Side-chain changes in a minibinder against the sarcosine oxidase gamma subunit

The target is a Roseovarius protein of the sarcosine oxidase gamma subunit family.

Target sequence: MVELKPSTPTTRLLPVETAGVRMREAGFGPLTLVMPYRGRDEALAAALEAAHALDWPETGRMTGTTERGILWFGRAQALLIGLVPDDGLTAQAALVNQSDAWAVIEMQGDRAAEALARLTPVDLRPGVFGVGHTVRTEVGHMAASLTRSGESTYMVMVFRAFAHTAVHELGAALEGVAARHGR

Starting binder sequence: DDYEYEIEIIRDELREMLKDVRDIIRKFIEENSGDDDDYSEEAIRELIKDILEAIKFHLRVIIEFLFNNQ

The predicted pose of the binder on its target:
């Protein structure tokens, strides 16, 4: 099967590698914001499990994977990643297609957390911010979703208009990390 | 009130819209601050486009939520 890849917010800027950290745009396929209607939280969770084998995320958590999962995304909101939602979910929640709205930057490398610590107030220590944890925060003074998707892997999501600024800020933070370690 | 849940969600989304617009304007000023000369026409057009995209993004969330609220 031939996949047509859409033009992305970071086209021509990524991938790059600095300080042993690879930054790349994550190709997550469909992104759908899921917003439960009043009183429908339990029914929505049941429908999500039945249709997609995914558990509704607790606050600050991702369930599933970055290829096929669902991410807590703020009060009364979660972001479904990597699949087209079953139409049956519309009985319990508003579904808003956001596939073209986000710049999604994956940072992978042992020094990724050190670079992010220069840009966000979030405590990124593994005992505090573990794999599968997510937060709505600021990164480089941009509103962002920050997720630890693996032991040395982070997903930074910013609104599409911030894509160039985000790549620049993250790159500059990595250059600062490299200078600190003589690399 | 019967609409308190929906009003709170709309209020949160409008707040996020205003934060995004503020951040877009701030980044524009930072990226184009240097000499005291005029901003380029291309930079101003891009600023307006980015603001309108942010507004449309958040309004779509609100509209889809309200029209599908049962």
């Amino acid at each position: 099967m031939v996949e047509l890849k859409p033009s992305t917010p970071t086209t021509r800027l990524l991938p790059v590698e600095t300080a042993g950290v690879r930054m790349r745009e994550a190709g997550f396929g469909p992104l759908t914001l899921v917003m439960p209607y009043r009183g429908r939280d339990e029914a929505l969770a049941a429908a999500l499990e039945a249709a997609h084998a995914l558990d509704w995320p607790e606050t600050g958590r991702m369930t599933g994977t970055t290829e096929r999962g669902i991410l807590w995304f703020g009060r009364a909101q979660a972001l479904l990643i990597g699949l087209v939602p079953d139409d049956g979910l519309t009985a319990q929640a508003a579904l808003v297609n956001q596939s073209d709205a986000w710049a999604v930057i994956e940072m992978q490398g042992d020094r990724a957390a050190e670079a992010l610590a220069r840009l966000t107030p979030v405590d990124l220590r593994p005992g505090v911010f573990g794999v599968g944890h997510t937060v709505r925060t600021e990164v480089g003074h941009m509103a962002a979703s920050l997720t630890r998707s693996g032991e040395s892997t982070y997903m930074v999501m910013v609104f599409r208009a911030f894509a160039h600024t985000a790549v620049h800020e993250l790159g500059a933070a990595l250059e600062g990390v490299a200078a600190r370690h003589g690399r | 009130d019967d609409y308190e849940y929906e009003i709170e969600i709309i209020r949160d989304e409008l707040r996020e819209m205003l934060k995004d617009v503020r951040d877009i304007i701030r980044k524009f000023i930072e990226e184009n601050s240097g000499d005291d000369d005029d901003y380029s026409e291309e930079a101003i057009r891009e600023l307006i486009k980015d603001i309108l995209e942010a507004i449309k993004f958040h309004l779509r969330v609100i509209i889809e939520f309200l029209f599908n609220n049962q």

Every structure and binding verdict here comes from computation rather than experiment.

If the binder carried D20W and F65L, would it bind more strongly? No, predicted binding stays about the same. D20 only grazes the target, whereas W20 rests against the target's W102 and F159. The smaller L65 loosens the hold F65 has on target M35, Y37 and A94, so a gain may be cancelling a loss. The starting design remains the reference, the best so far and the base for further substitutions.

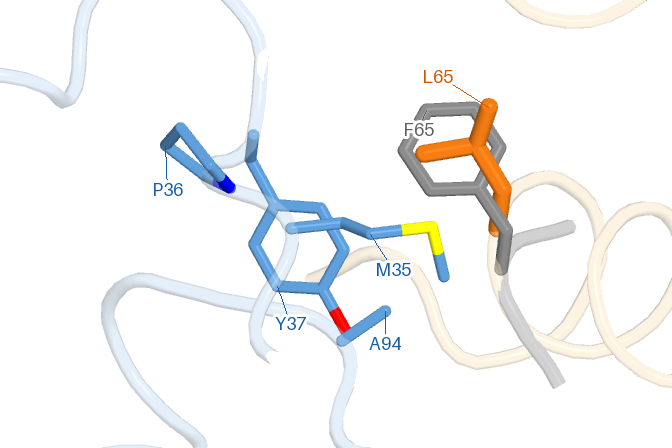
F65L beside target M35, Y37 and A94, with the old side chain gray, the new one orange and target residues blue. Only one of the repeated predictions is pictured each time, with dashes for its possible hydrogen bonds; a bond that most other predictions lack is treated as absent in the text.

Do E16D and A54I hurt binding? No, they are predicted to help, and this design becomes the reference. The contacts do not readily explain why. Neither acid at position 16 touches the target steadily, and I54 loses the contact alanine makes with target F159. A new salt bridge between binder K19 and target E138 may contribute.

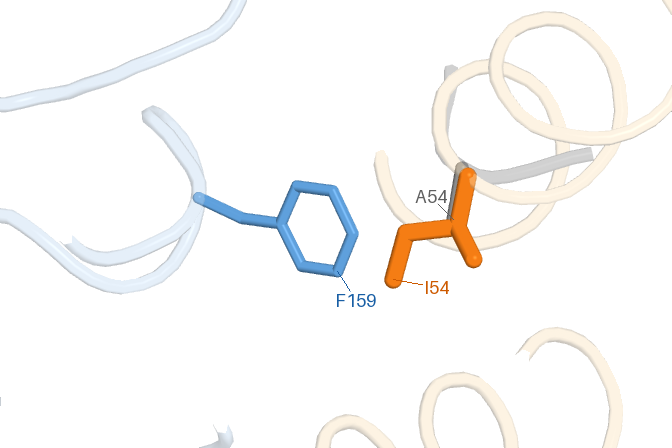
A54I with target F159.

Does the pair D20L and V61I favor binding or disfavor it? Neither, the prediction suggests, so it is not kept. L20 adds nonpolar contact with target F159 and F162, while I61 meets target L33 and M35 just as valine does. Once again, a design with a hydrophobic residue at position 20 shows no net gain.

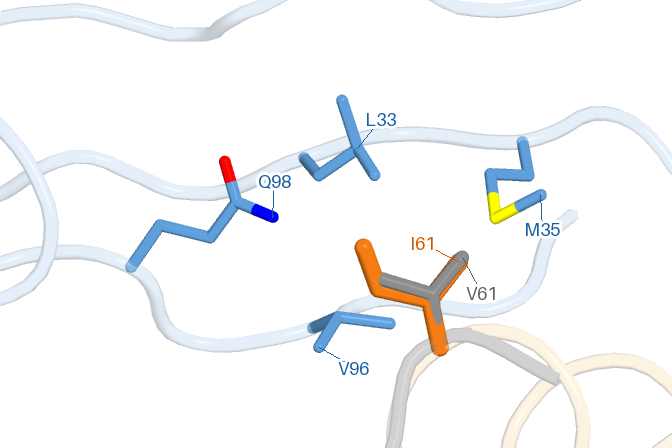
V61I with target L33, M35, V96 and Q98.

Are E8R and K27A together positive, negative or null for predicted affinity? Null, most likely, and the reference stands. R8 turns a salt bridge with target R75 into a meeting of like charges, and A27 is too short to keep lysine's packing against target F162 and T165. New contact between binder H58 and target F159 may compensate.

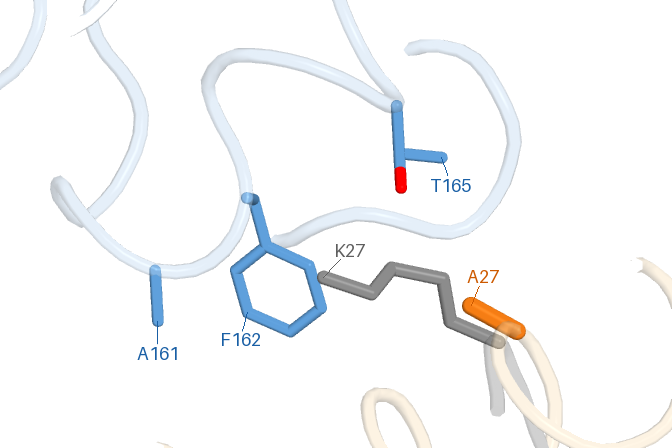
K27A with target A161, F162 and T165.

Would D20E and F65M strengthen binding? No, it is predicted to weaken greatly, and both are dropped. E20 skims target A143 and F162 much as aspartate does. M65 keeps contact with target M35 but trades A94 for Y37. These modest changes do not explain so large a fall, particularly since the earlier design with L65 tolerates losing the same ring.

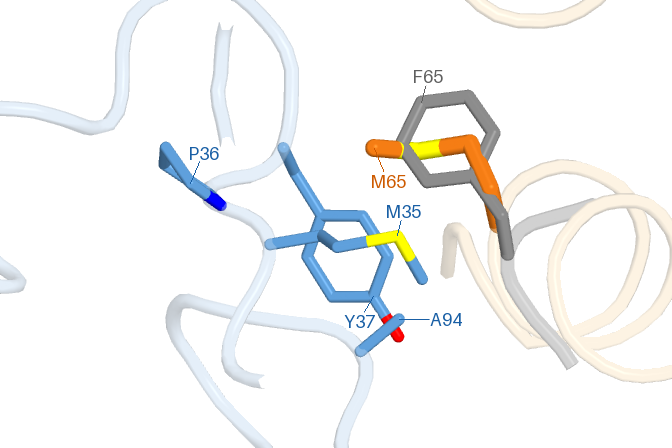
F65M with target M35, Y37 and A94.

Is there any harm in combining D12E, R26E, R60F and N69G? Yes, predicted binding suffers badly, so the reference stays. E12 loses the salt bridge to target R75. E26 and F60 give up the hydrogen bonds that the arginines donate to the target backbone at H141 and N97, respectively, and G69 lets go of target Y37. The binder also shifts, pulling its Y5 away from target P36, Y37 and R38. No single substitution can be blamed.

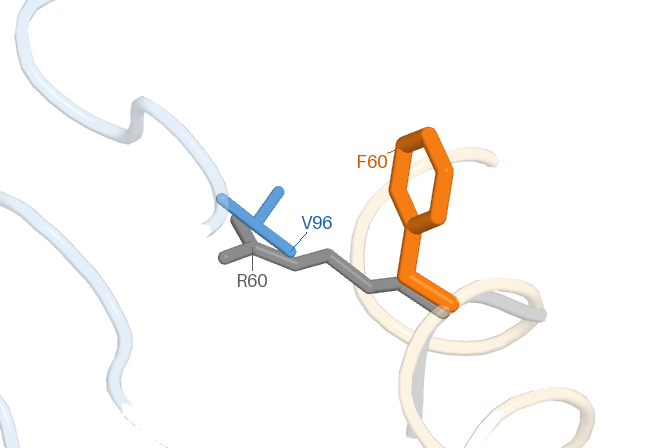
R60F with target V96, the old binder laid onto the new pose.

Do R11D, E13T, K27N and N68L work for binding or against it? Against it, by prediction, and none is kept. D11 removes a positive charge near target R75, which looks helpful. However, the shorter T13 loses the hydrogen bond to target Q77, N27 only brushes target F162 and T165, and L68 loses a backbone hydrogen bond to target Y37. These losses plausibly outweigh the reduced repulsion.

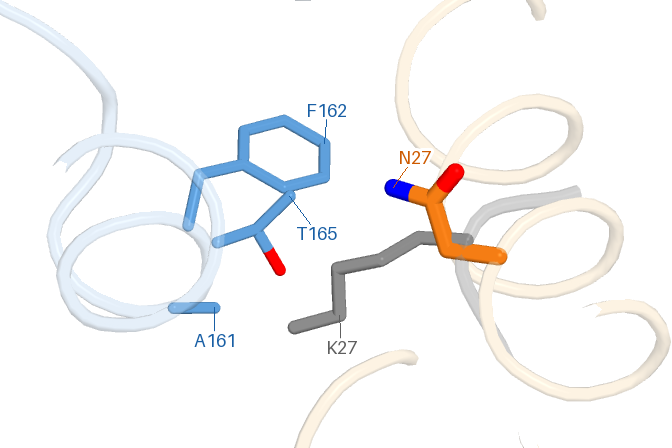
K27N with target A161, F162 and T165.

How does the set E4R, Y5I, R11W and N69E rate for predicted affinity? Strongly negative, most likely, and it is discarded. This binder cannot be placed reliably on the target, so its contacts are unknown. In the reference, binder Y5 hydrogen-bonds to the backbone of target P36 and lies against target Y37 and R38, while binder N69 also holds Y37. Isoleucine lacks tyrosine's ring and hydroxyl, making Y5I one reasonable suspect.

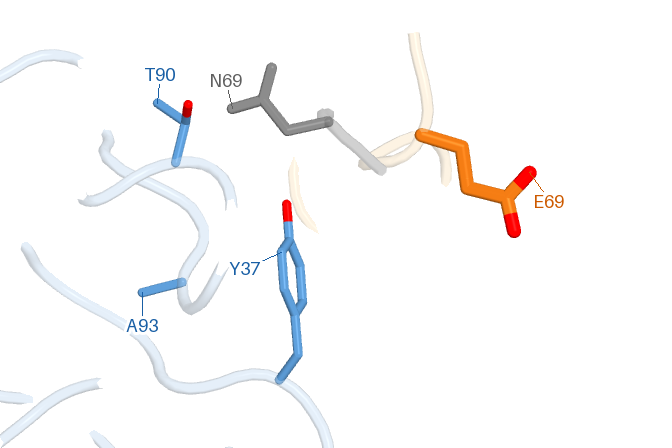
N69E with target Y37, T90 and A93, the variant laid onto the earlier design's pose.

If the binder carried E4S and E8D, would binding tighten? No, it is expected to stay about level, leaving the reference unchanged. Position 4 has only glancing contact with target R38 either way. D8, though shorter than glutamate, still forms the salt bridge to target R75.

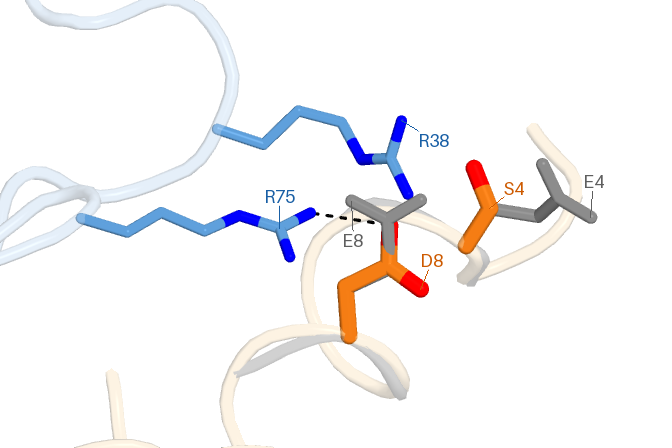
E8D and E4S with target R38 and R75.

Does binding suffer with K27I, G34E, F57N and V61I? No, it improves in the prediction, and all four enter the reference. I27 keeps contact with target F162 and T165 and adds M142, a largely nonpolar patch that should suit isoleucine. N57 gives up the ring's contacts with target A101 and W102, but stays against F159 and hydrogen-bonds to Q98. Loop position 34 still has no stable contact, and I61 retains target L33 and M35. Binder I54 also gains contact with target A161. Positions 27 and 57 seem the likeliest contributors, though neither is tested alone.

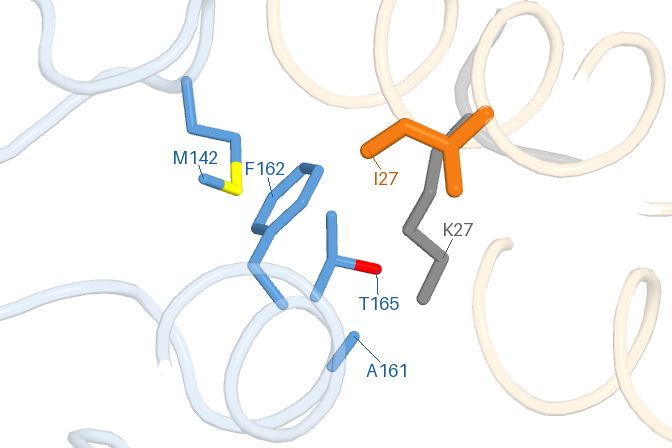
K27I with target M142, F162 and T165.

Do D23G, A43G, E53D and F65L favor binding or disfavor it? They are predicted to disfavor it heavily and are not carried forward. G23 nearly loses target F162, D53 no longer reaches target F159, and L65 keeps target M35 but not Y37 or A94. Position 43 is off the interface, but glycine there and at 23 may destabilize both binder helices.

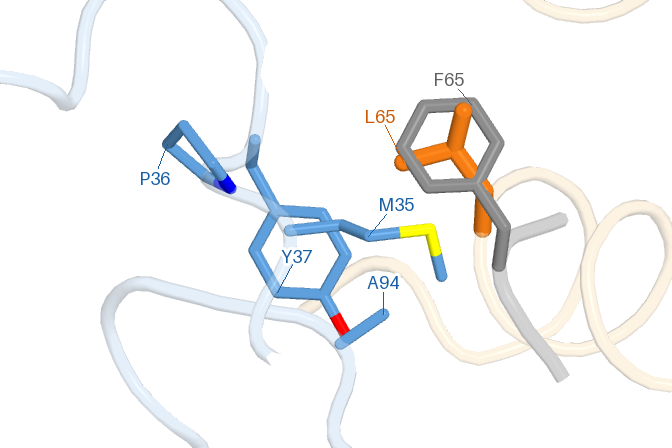
F65L with target M35, Y37 and A94.

Are E13Y, D20S, R26L and N69H a plus, a minus or neither for computed affinity? A minus, most likely, so the reference holds. Y13 keeps a hydrogen bond to target Q77 and adds packing with M35, and H69 gains a backbone hydrogen bond to target Y37. Against that, S20 loosens from target F162, L26 loses a faint contact with target H141, and binder I9 and K19 lose packing with target A76 and E138. These mixed changes give no clear cause.

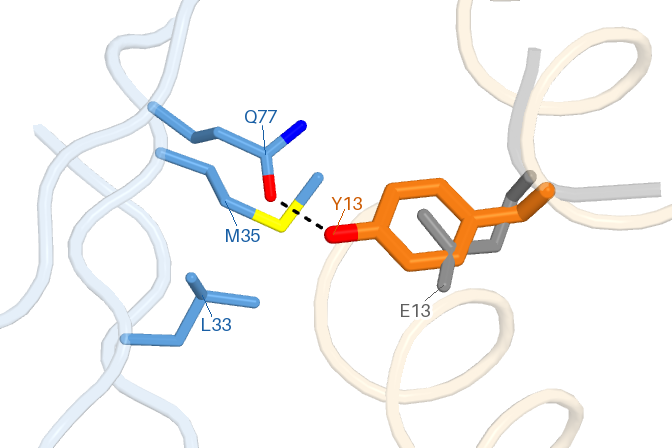
E13Y with target L33, M35 and Q77.

Would Y3E, I9F, D23L and N68M make binding stronger? No, the prediction is much weaker, and the set is dropped. L23 removes a negative charge near target E138 and adds contact with H141 and M142, while M68 engages target Y37 and A94. E3 loses only a slight touch on target R38. But F9 meets target M35 instead of A76, and binder Y5 loses its hold on target P36, Y37 and A76. The bulkier F9 may be displacing Y5, one helical turn away.

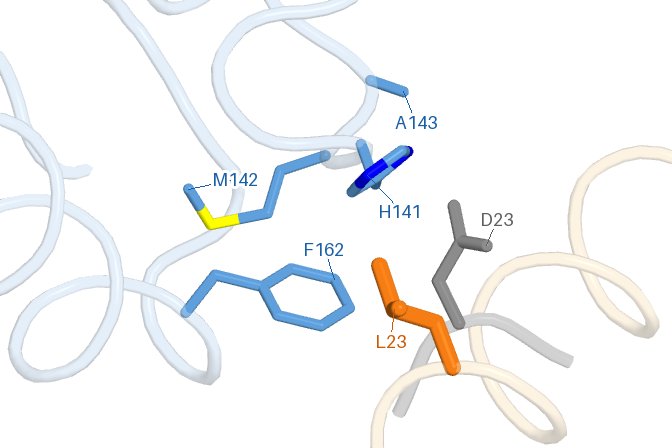
D23L with target H141, M142 and F162.

Do Y5E, D23Y, I54V and I61V hurt binding? Yes, modelled binding suffers severely, and none is retained. Y23 adds packing with target H141 and M142 and a hydrogen bond to the backbone of G140. Yet E5 loses all of tyrosine's contacts, and the smaller V54 retreats from target F159, A161 and F162. V61 keeps target L33 and M35, so the losses at 5 and 54 are the more plausible causes.

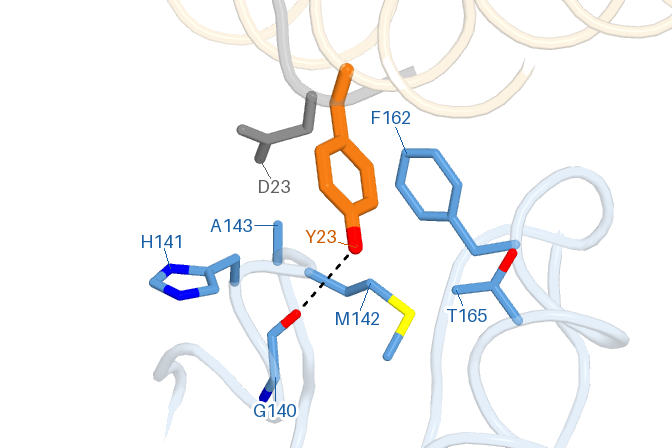
D23Y with target G140, H141, M142, F162 and T165.

Is the combination E6D, D23Y, A43W and I54F positive, negative or null for predicted affinity? Very negative, most likely, and the reference stays. D6 preserves the salt bridge to target R38, W43 makes no lasting contact, and Y23 again reaches target G140, H141 and M142. However, F54 keeps only target F159, binder I27 loses target M142, and binder E31 loses its hydrogen bond to target T165. The new rings may disrupt the fit around target F162.

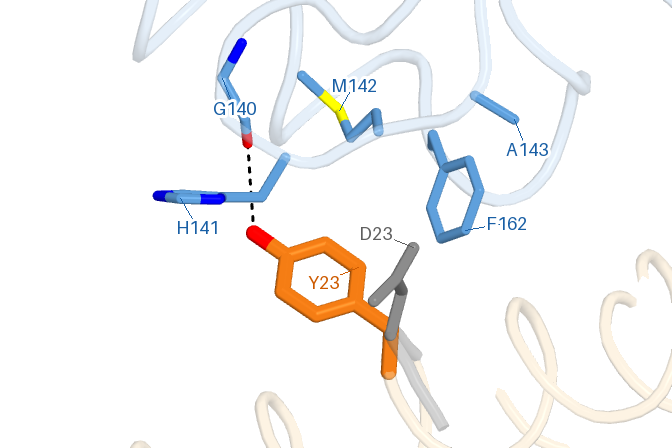
D23Y with target G140, H141, M142 and F162.

The best design overall carries E16D, K27I, G34E, A54I, F57N and V61I. It is predicted to bind far better than the start, and its modelled interface is confident.

Final binder sequence: DDYEYEIEIIRDELRDMLKDVRDIIRIFIEENSEDDDDYSEEAIRELIKDILEIIKNHLRIIIEFLFNNQ

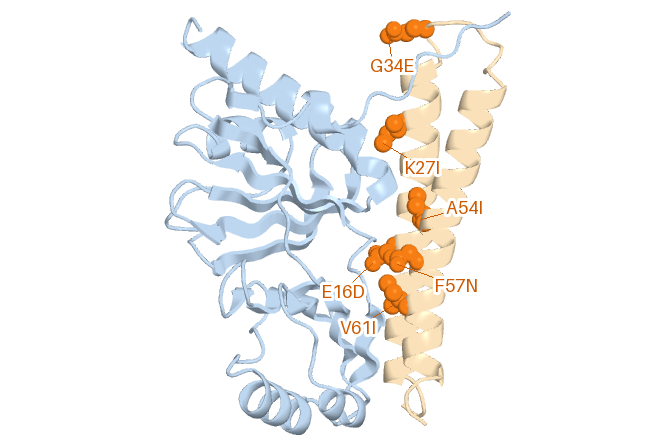
The final complex, with the target pale blue, the binder pale orange and side chains that differ from the start as orange spheres.

The predictions favor a binder that covers the target's nonpolar surface with medium-sized hydrophobic side chains: I24, I27 and I54 around target F162, and isoleucine or valine at 61 against target L33 and M35. Binder F65 covers target M35, Y37 and A94, while position 57 can be a polar asparagine bonding to target Q98. They also favor tyrosine at binder position 5, against target P36 to R38, since every design that replaces or dislodges it fares far worse, though always with other changes.

Acidic binder residues complete the interface, with 6 facing target R38, 12 facing R75 and 13 facing Q77; the charge at 8 seems less important. The predictions argue, again from combined substitutions, against glycine in the helices, a ring at 9, resizing I54 and replacing D23. Extra contacts bring no predicted benefit when they come at the expense of those made by binder Y5 or I54.